The target is a protein from Eubacteriales that contains a Fic-like (filamentation induced by cAMP) C-terminal domain, and the sequence here may be only one domain of it. The site spans two helical stretches, a short strand and nearby loops. The binder is a nanobody, with each chain numbered sequentially rather than by an antibody scheme.

Target: MRLRFKRLVTCSWKSVFHWLPVETLIHERQNEYYEVLAVADKAADSTAFIEFMLRVIRDALRELIQTEQVREQVTEQVQRLMMALGSETLSAKELLERLRLKHRPTLSNNYLRPALELGLIEMTVPDKPNSSRQKYRAIKNIT

Starting nanobody: DVQLQASGGGSVQAGGSLRLSCVASQNINKINNMGWYRQVPGSQRERVALILILIGNYAGSVEGRFTISRDNAKNSIYLQMNNLKPEDSAVYYCRAYVGRDYWGQGTQVTVSS

Structure prediction before any mutation:
Amino acid sequence: MRLRFKRLVTCSWKSVFHWLPVETLIHERQNEYYEVLAVADKAADSTAFIEFMLRVIRDALRELIQTEQVREQVTEQVQRLMMALGSETLSAKELLERLRLKHRPTLSNNYLRPALELGLIEMTVPDKPNSSRQKYRAIKNIT
Amino acid sequence: DVQLQASGGGSVQAGGSLRLSCVASQNINKINNMGWYRQVPGSQRERVALILILIGNYAGSVEGRFTISRDNAKNSIYLQMNNLKPEDSAVYYCRAYVGRDYWGQGTQVTVSS
Repeated sequence: MRLRFKRLVTCSWKSVFHWLPVETLIHERQNEYYEVLAVADKAADSTAFIEFMLRVIRDALRELIQTEQVREQVTEQVQRLMMALGSETLSAKELLERLRLKHRPTLSNNYLRPALELGLIEMTVPDKPNSSRQKYRAIKNIT
Repeated sequence: DVQLQASGGGSVQAGGSLRLSCVASQNINKINNMGWYRQVPGSQRERVALILILIGNYAGSVEGRFTISRDNAKNSIYLQMNNLKPEDSAVYYCRAYVGRDYWGQGTQVTVSS
């Protein structure tokens, strides 16, 4: 039963495992993995191990879907914006110049709004979107 | 249009805890950019915490003390605020970005020393 947990879970996912970051997620939860495995072995009861593995699969699926959703929505324009912005805080005028764009609506519709939608950038004056002092900066990811 | 309803503010002594709630009028499953902002009168509205589907992002001044979470079944996000300081006193606003900004009404948090 205990070794069959691993086999059951692994066999069910053989075609899907190439797509899931299960090994990475187990590595991040390495202590819990060994604890639930040890408990299952000692008690001859697989419940804790099955629940742990189902949580890992759920989280791996969520990360995969989220990554693909973000990657598919990151256009070439948004990539150029992120490169032009770097770690700086820039106005729309400065971004127009760096991106070599002539039209403010092009910057807004194809660059700024998509990046804001994805949470990749933020406004410095978010409650006044049309402020003349408005600037934009990348959101630093913190785990 | 997305309507956001923030609640859970109040008065608390320094070191105390509060939990803010924000309920959206529609399904939030596909809203990538939601979060909490705060504002002291006379100052700019500032980011406190973002939730980008599954990943939290925090302002440095609240990191380790505040936790943002999402409950898609309840169309809600939350901000758990622990070890509150007088500097955390502000009106807290829930925000969602879906083509444009949508803001809640705000909820007052007051931390007395």

Every structure and binding outcome here is computed; nothing has been measured. Each candidate is made from the current lead and compared with it, beginning with the starting nanobody. Substitutions are always in the binder.

Problem: Do N33L, I53L and L54S together leave binding intact?

Solution: No, they are predicted to impair it greatly. In the lead, binder Asn33 in CDR1 hydrogen-bonds to the backbone of target Leu116 and rests against Gly119. In CDR2, Ile53 and Leu54 lie against target Gln66 and Arg62. The candidate has no reliable pose. Leucine cannot make asparagine's side-chain hydrogen bond, but any of the substitutions could be responsible.

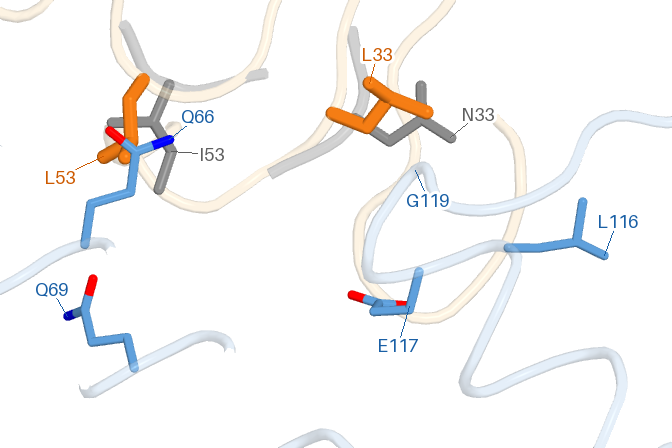
N33L and I53L on the earlier pose near target Gln66, Leu116 and Gly119, with old side chains gray, new ones orange and target residues blue. Here and below, any dashes link polar atoms that lie close in one sampled model; only those that persist from model to model count as bonds in the text.

Problem: Is the CDR2 combination L52I, I53E and I55M expected to be affinity-enhancing or affinity-reducing?

Solution: Expected to be strongly reducing. Binder Leu52 grazes target Leu118 and Gly119, Ile53 meets Gln66, and Ile55 has no consistent partner. The candidate cannot be placed with confidence. Putting a charge at position 53 is the sharpest chemical change, though it is not isolated here.

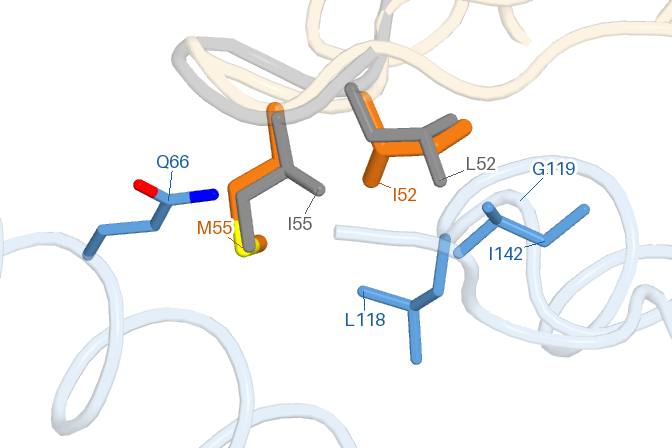
L52I and I55M overlaid on the earlier pose, with target Gln66, Leu118 and Gly119.

Problem: How would you describe the impact of L54E, G56N and D101N on binding?

Solution: Negative, according to the prediction. Binder Leu54 leans on target Arg62, Gly56 makes no lasting contact, and Asp101 in CDR3 brushes Met123 and Pro126. Glutamate might seem a good partner for that arginine, but no dependable pose emerges to show such a pairing.

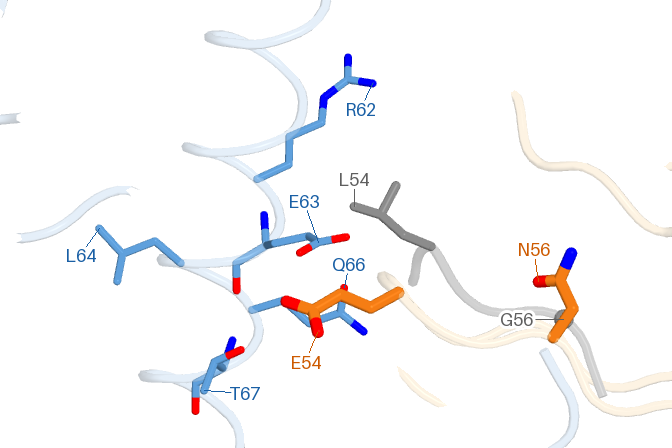
L54E and G56N on the earlier pose, beside target Arg62, Glu63 and Gln66.

Problem: Does G56P reduce how well the binder holds onto the target?

Solution: No, the predicted hold becomes firmer. Neither glycine nor proline at this CDR2 position touches the target consistently, and binder Leu50 loses its contact with target Ile139, so the contacts do not explain the gain. Proline restricts the backbone and may steady a useful loop shape. This candidate becomes the current lead.

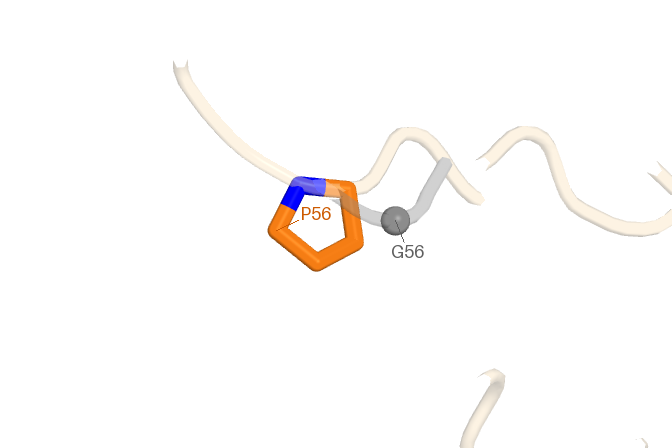
G56P, with no target residue near enough to be drawn.

Problem: Which label fits L54Y, I55M and R95Q: beneficial, detrimental or neutral?

Solution: Predicted to be highly detrimental. In the current lead, binder Leu54, Ile55 and Arg95 (in CDR3) only skim target Thr67, Thr143 and Met123, respectively. The candidate's placement is uncertain, and such light contacts do not account for so large a loss.

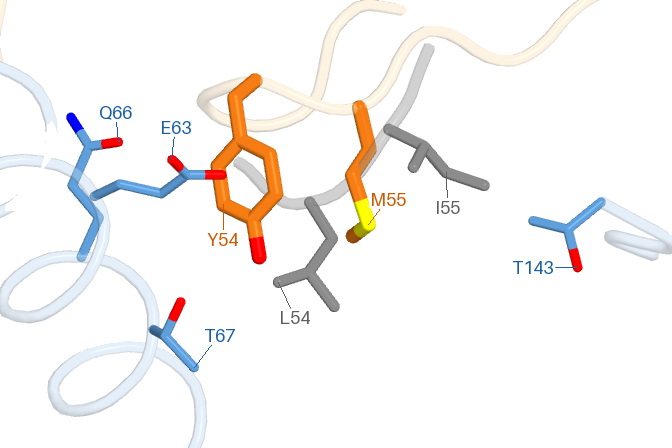
L54Y and I55M superimposed on the earlier pose, near target Thr67 and Thr143.

Problem: Suppose V98Y is introduced. What happens to binding?

Solution: Predicted binding stays put. Valine and tyrosine at this CDR3 position both just reach target Glu117, so the ring adds little directly. Binder Leu52 settles against target Gly119 without a clear benefit, and the substitution is not kept.

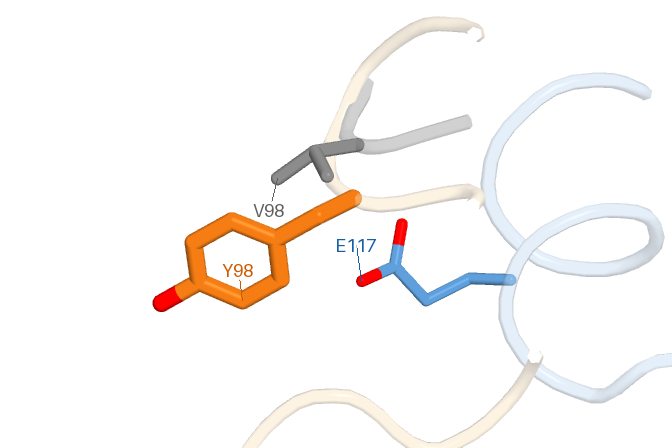
V98Y next to target Glu117.

Problem: Does Y97E leave binding intact?

Solution: No, a severe loss is predicted. Binder Tyr97 in CDR3 lies against target Leu116 and Glu117, whereas the glutamate candidate finds no convincing pose. The substitution removes a broad contact surface and would put a negative charge near Glu117, and either could be costly.

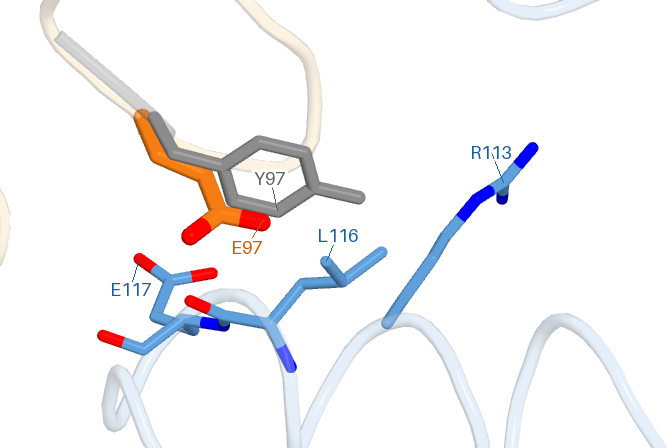
Y97E on the earlier pose, with target Arg113, Leu116 and Glu117.

Problem: Is Y97A expected to be affinity-enhancing or affinity-reducing?

Solution: Expected to be sharply reducing, again without a trustworthy pose. Alanine is uncharged, so repulsion cannot explain both results. More likely, binder position 97 needs enough side chain to cover target Leu116 and Glu117.

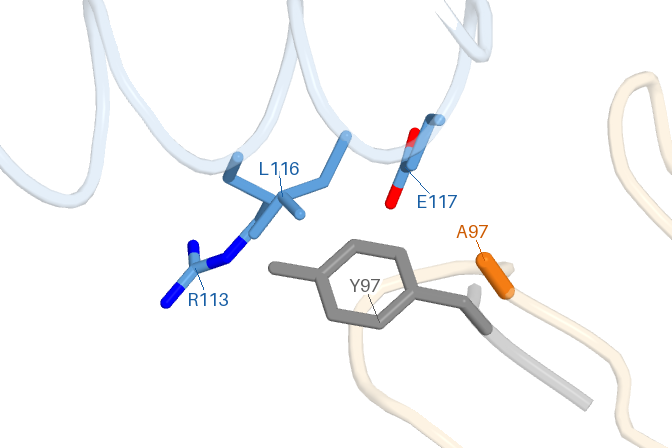
Y97A facing target Arg113, Leu116 and Glu117.

Problem: How would you describe the impact of N29S, V98Y and D101A?

Solution: Very negative, in the model. Binder Asn29 in CDR1 grazes target Gln66, Val98 grazes Glu117, and Asp101 sits at the edge of Met123, Pro126 and Pro129. The candidate has no well-defined pose. V98Y alone is tolerated, and these marginal contacts leave the loss unexplained.

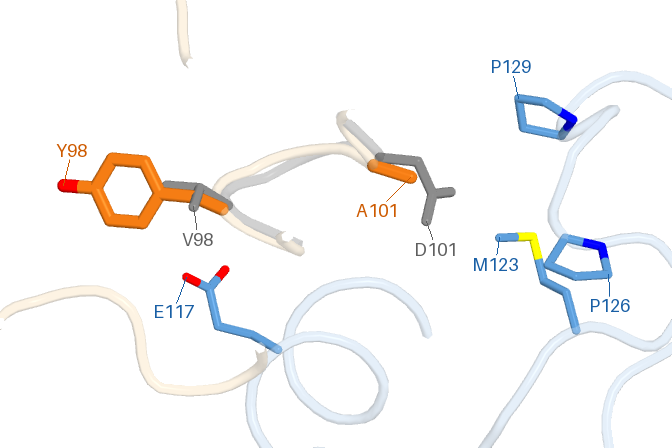
D101A and V98Y on the earlier pose, near target Glu117, Met123 and Pro126.

Problem: Does I53E by itself loosen the binder's hold?

Solution: Yes, the predicted hold is much reduced. Binder Ile53 nestles against target Gln66 and Val70, and with glutamate no reliable pose remains. A charged group is probably a poor match for the nonpolar Val70. This substitution could also account for the earlier loss with L52I, I53E and I55M.

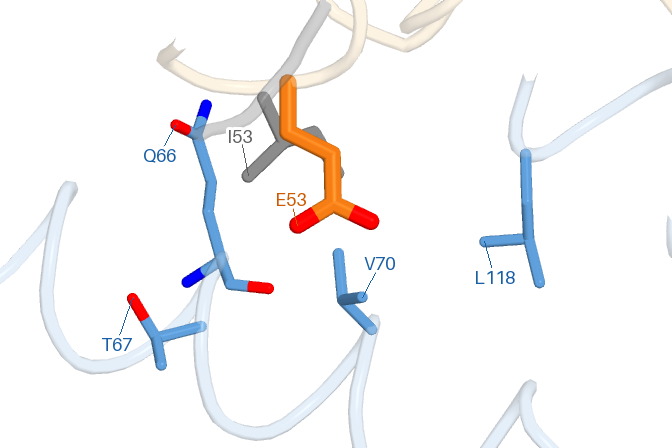
I53E overlaid on the earlier pose, among target Gln66, Val70 and Leu118.

Problem: Is the set K30S, L52N and V98Y beneficial, detrimental or neutral?

Solution: Predicted to be beneficial. Where binder Leu52 only brushed target Leu118 and Gly119, Asn52 sits against Gly119 and hydrogen-bonds to its backbone. Glycine leaves its backbone accessible, which suits a small amide. Binder Ile53 trades target Gln66 for Leu118, and Leu54 gains Val70 and Leu120, bringing nonpolar surfaces together.

Binder position 30 in CDR1 stays clear of the target, and position 98 still only grazes Glu117. L52N is thus a plausible contributor, but it is never tested alone. All three substitutions pass into the new lead.

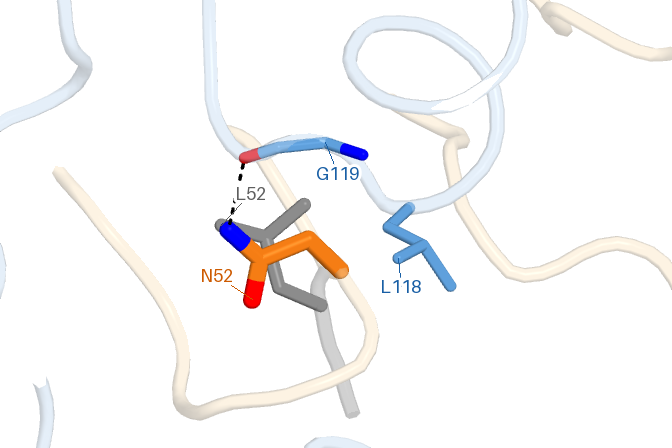
L52N near target Leu118 and Gly119, with the old binder laid onto the new pose.

Problem: What happens to binding if I55G is introduced?

Solution: Predicted binding increases. Binder Ile55 rests on target Asn141 and Thr143, while Gly55 instead hydrogen-bonds to Asn141 through its backbone. Binder Asn52 also gains a hydrogen bond to Asn141, Ile53 reaches target Leu120, and framework Arg45 forms a salt bridge with target Asp127. Removing the side chain may let CDR2 fit more closely. This candidate is now the current lead.

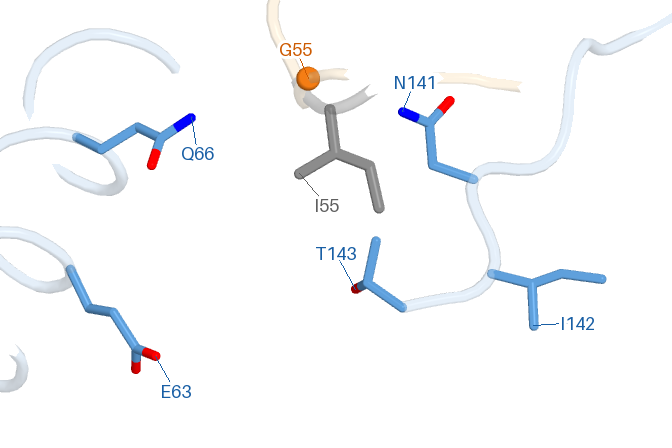
I55G with target Asn141, Ile142 and Thr143.

Problem: Does D101E leave binding intact?

Solution: Yes, predicted binding is essentially untouched. Binder Asp101 skims target Met123, Pro126 and Pro129, and the longer glutamate makes fuller contact with Met123. Framework Arg47 meanwhile loses its packing against target Glu122. With no net gain, the lead stands.

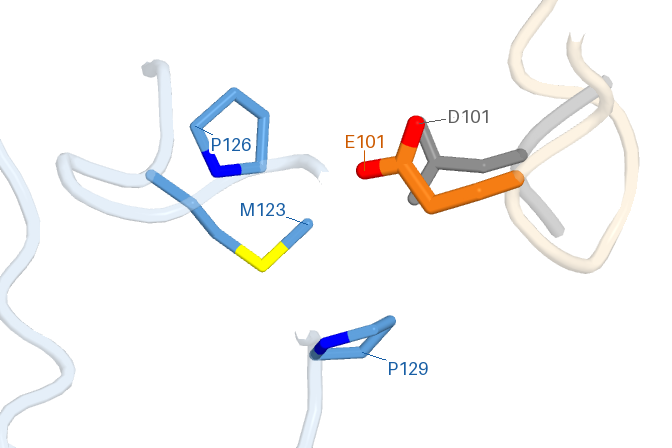
D101E beside target Met123, Pro126 and Pro129.

Problem: Is G55F expected to be affinity-enhancing or affinity-reducing?

Solution: Expected to be reducing. The backbone hydrogen bond from binder position 55 to target Asn141 gives way to a glancing contact. The gains that binder Arg45, Asn52 and Ile53 made with I55G disappear too, although Leu50 regains target Ile139. Both isoleucine and phenylalanine fare worse than glycine, suggesting that this spot needs minimal bulk or a flexible backbone.

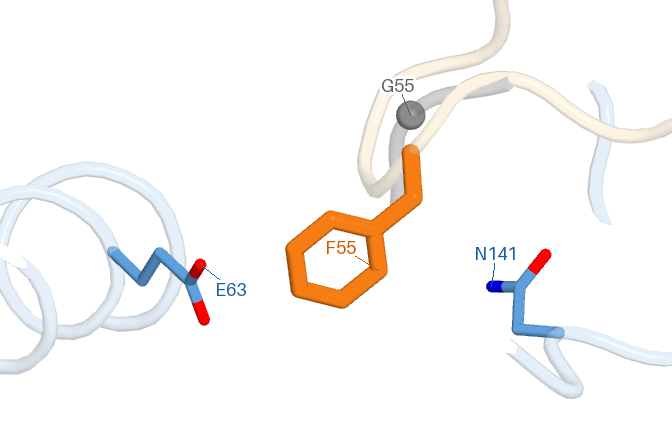
G55F near target Glu63 and Asn141.

Problem: How would you describe the impact of Y97R?

Solution: Negligible, most likely, in the prediction. Like tyrosine, binder Arg97 covers target Leu116 and Glu117, and it adds a salt bridge to Glu117. However, it nears the like charge of target Arg113. The binder also loses Arg45's salt bridge to Asp127, Arg47's packing against Glu122 and Ile53's contact with Val70.

Arginine's length may supply the coverage that alanine and glutamate lack, though those were tested in an earlier lead. Tyr97 stays.

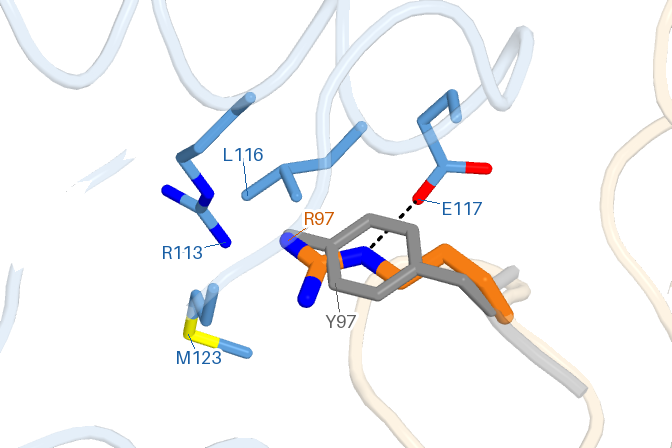
Y97R among target Arg113, Leu116 and Glu117.

Problem: Do N29S, R100Q and D101A weaken the binder's hold?

Solution: No, the predicted hold is about the same, and the lead is unchanged. Binder positions 29 and 100 have no steady partner before or after. Ala101 gives up aspartate's light touch on target Met123, Pro126 and Pro129, and binder Arg47 stops packing against Glu122. N29S and D101A accompany a large loss in an earlier candidate, so their effect seems to depend on the rest of the binder.

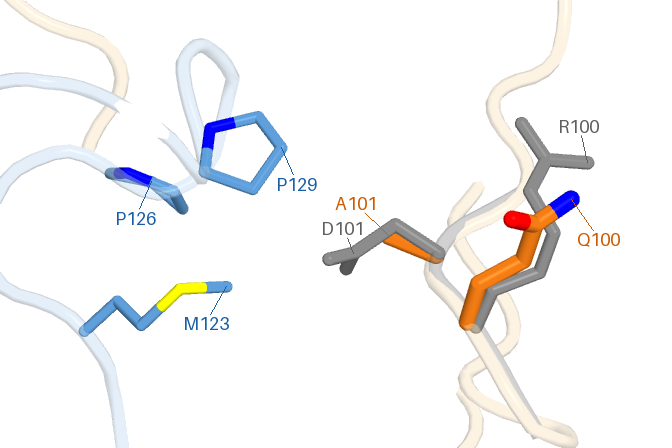
D101A and R100Q, with target Met123, Pro126 and Pro129.

The best design overall carries K30S, L52N, I55G, G56P and V98Y. It is predicted to bind far better than the start, with a confidently modelled interface.

Final nanobody: DVQLQASGGGSVQAGGSLRLSCVASQNINSINNMGWYRQVPGSQRERVALINILGPNYAGSVEGRFTISRDNAKNSIYLQMNNLKPEDSAVYYCRAYYGRDYWGQGTQVTVSS

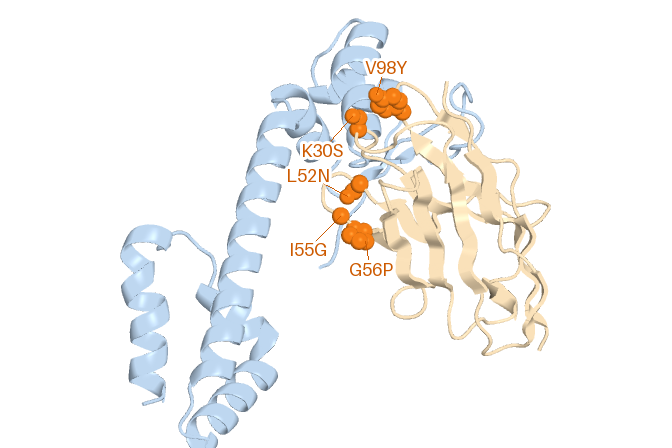
The final complex, with the target pale blue, the binder pale orange and side chains that differ from the start as orange spheres.

The predictions favor a CDR2 that combines nonpolar contact with hydrogen bonding. Binder Ile53 and Leu54 cover the target patch formed by Val70, Leu118 and Leu120. Asn52 bonds to target Gly119 and Asn141, while Asn57 bonds to the backbone of Lys140. Glycine at 55 and proline at 56 each improve predicted binding, and both offer their backbones to target Asn141 in the final model.

At target Leu116 and Glu117, the predictions favor a large side chain at binder position 97, either tyrosine or arginine, supported by hydrogen bonds from Asn33 and the Gly99 backbone. In the binder's framework, Tyr37 and Trp103 lie against target Pro126, and Arg45 and Arg47 pair with target Asp127 and Glu122, though none of these framework positions is varied.

Binder positions 98 and 101 appear more forgiving, at least when changed singly. The changes the predictions argue against are an acidic residue at 53, a bulky side chain at 55, and a small or acidic one at 97.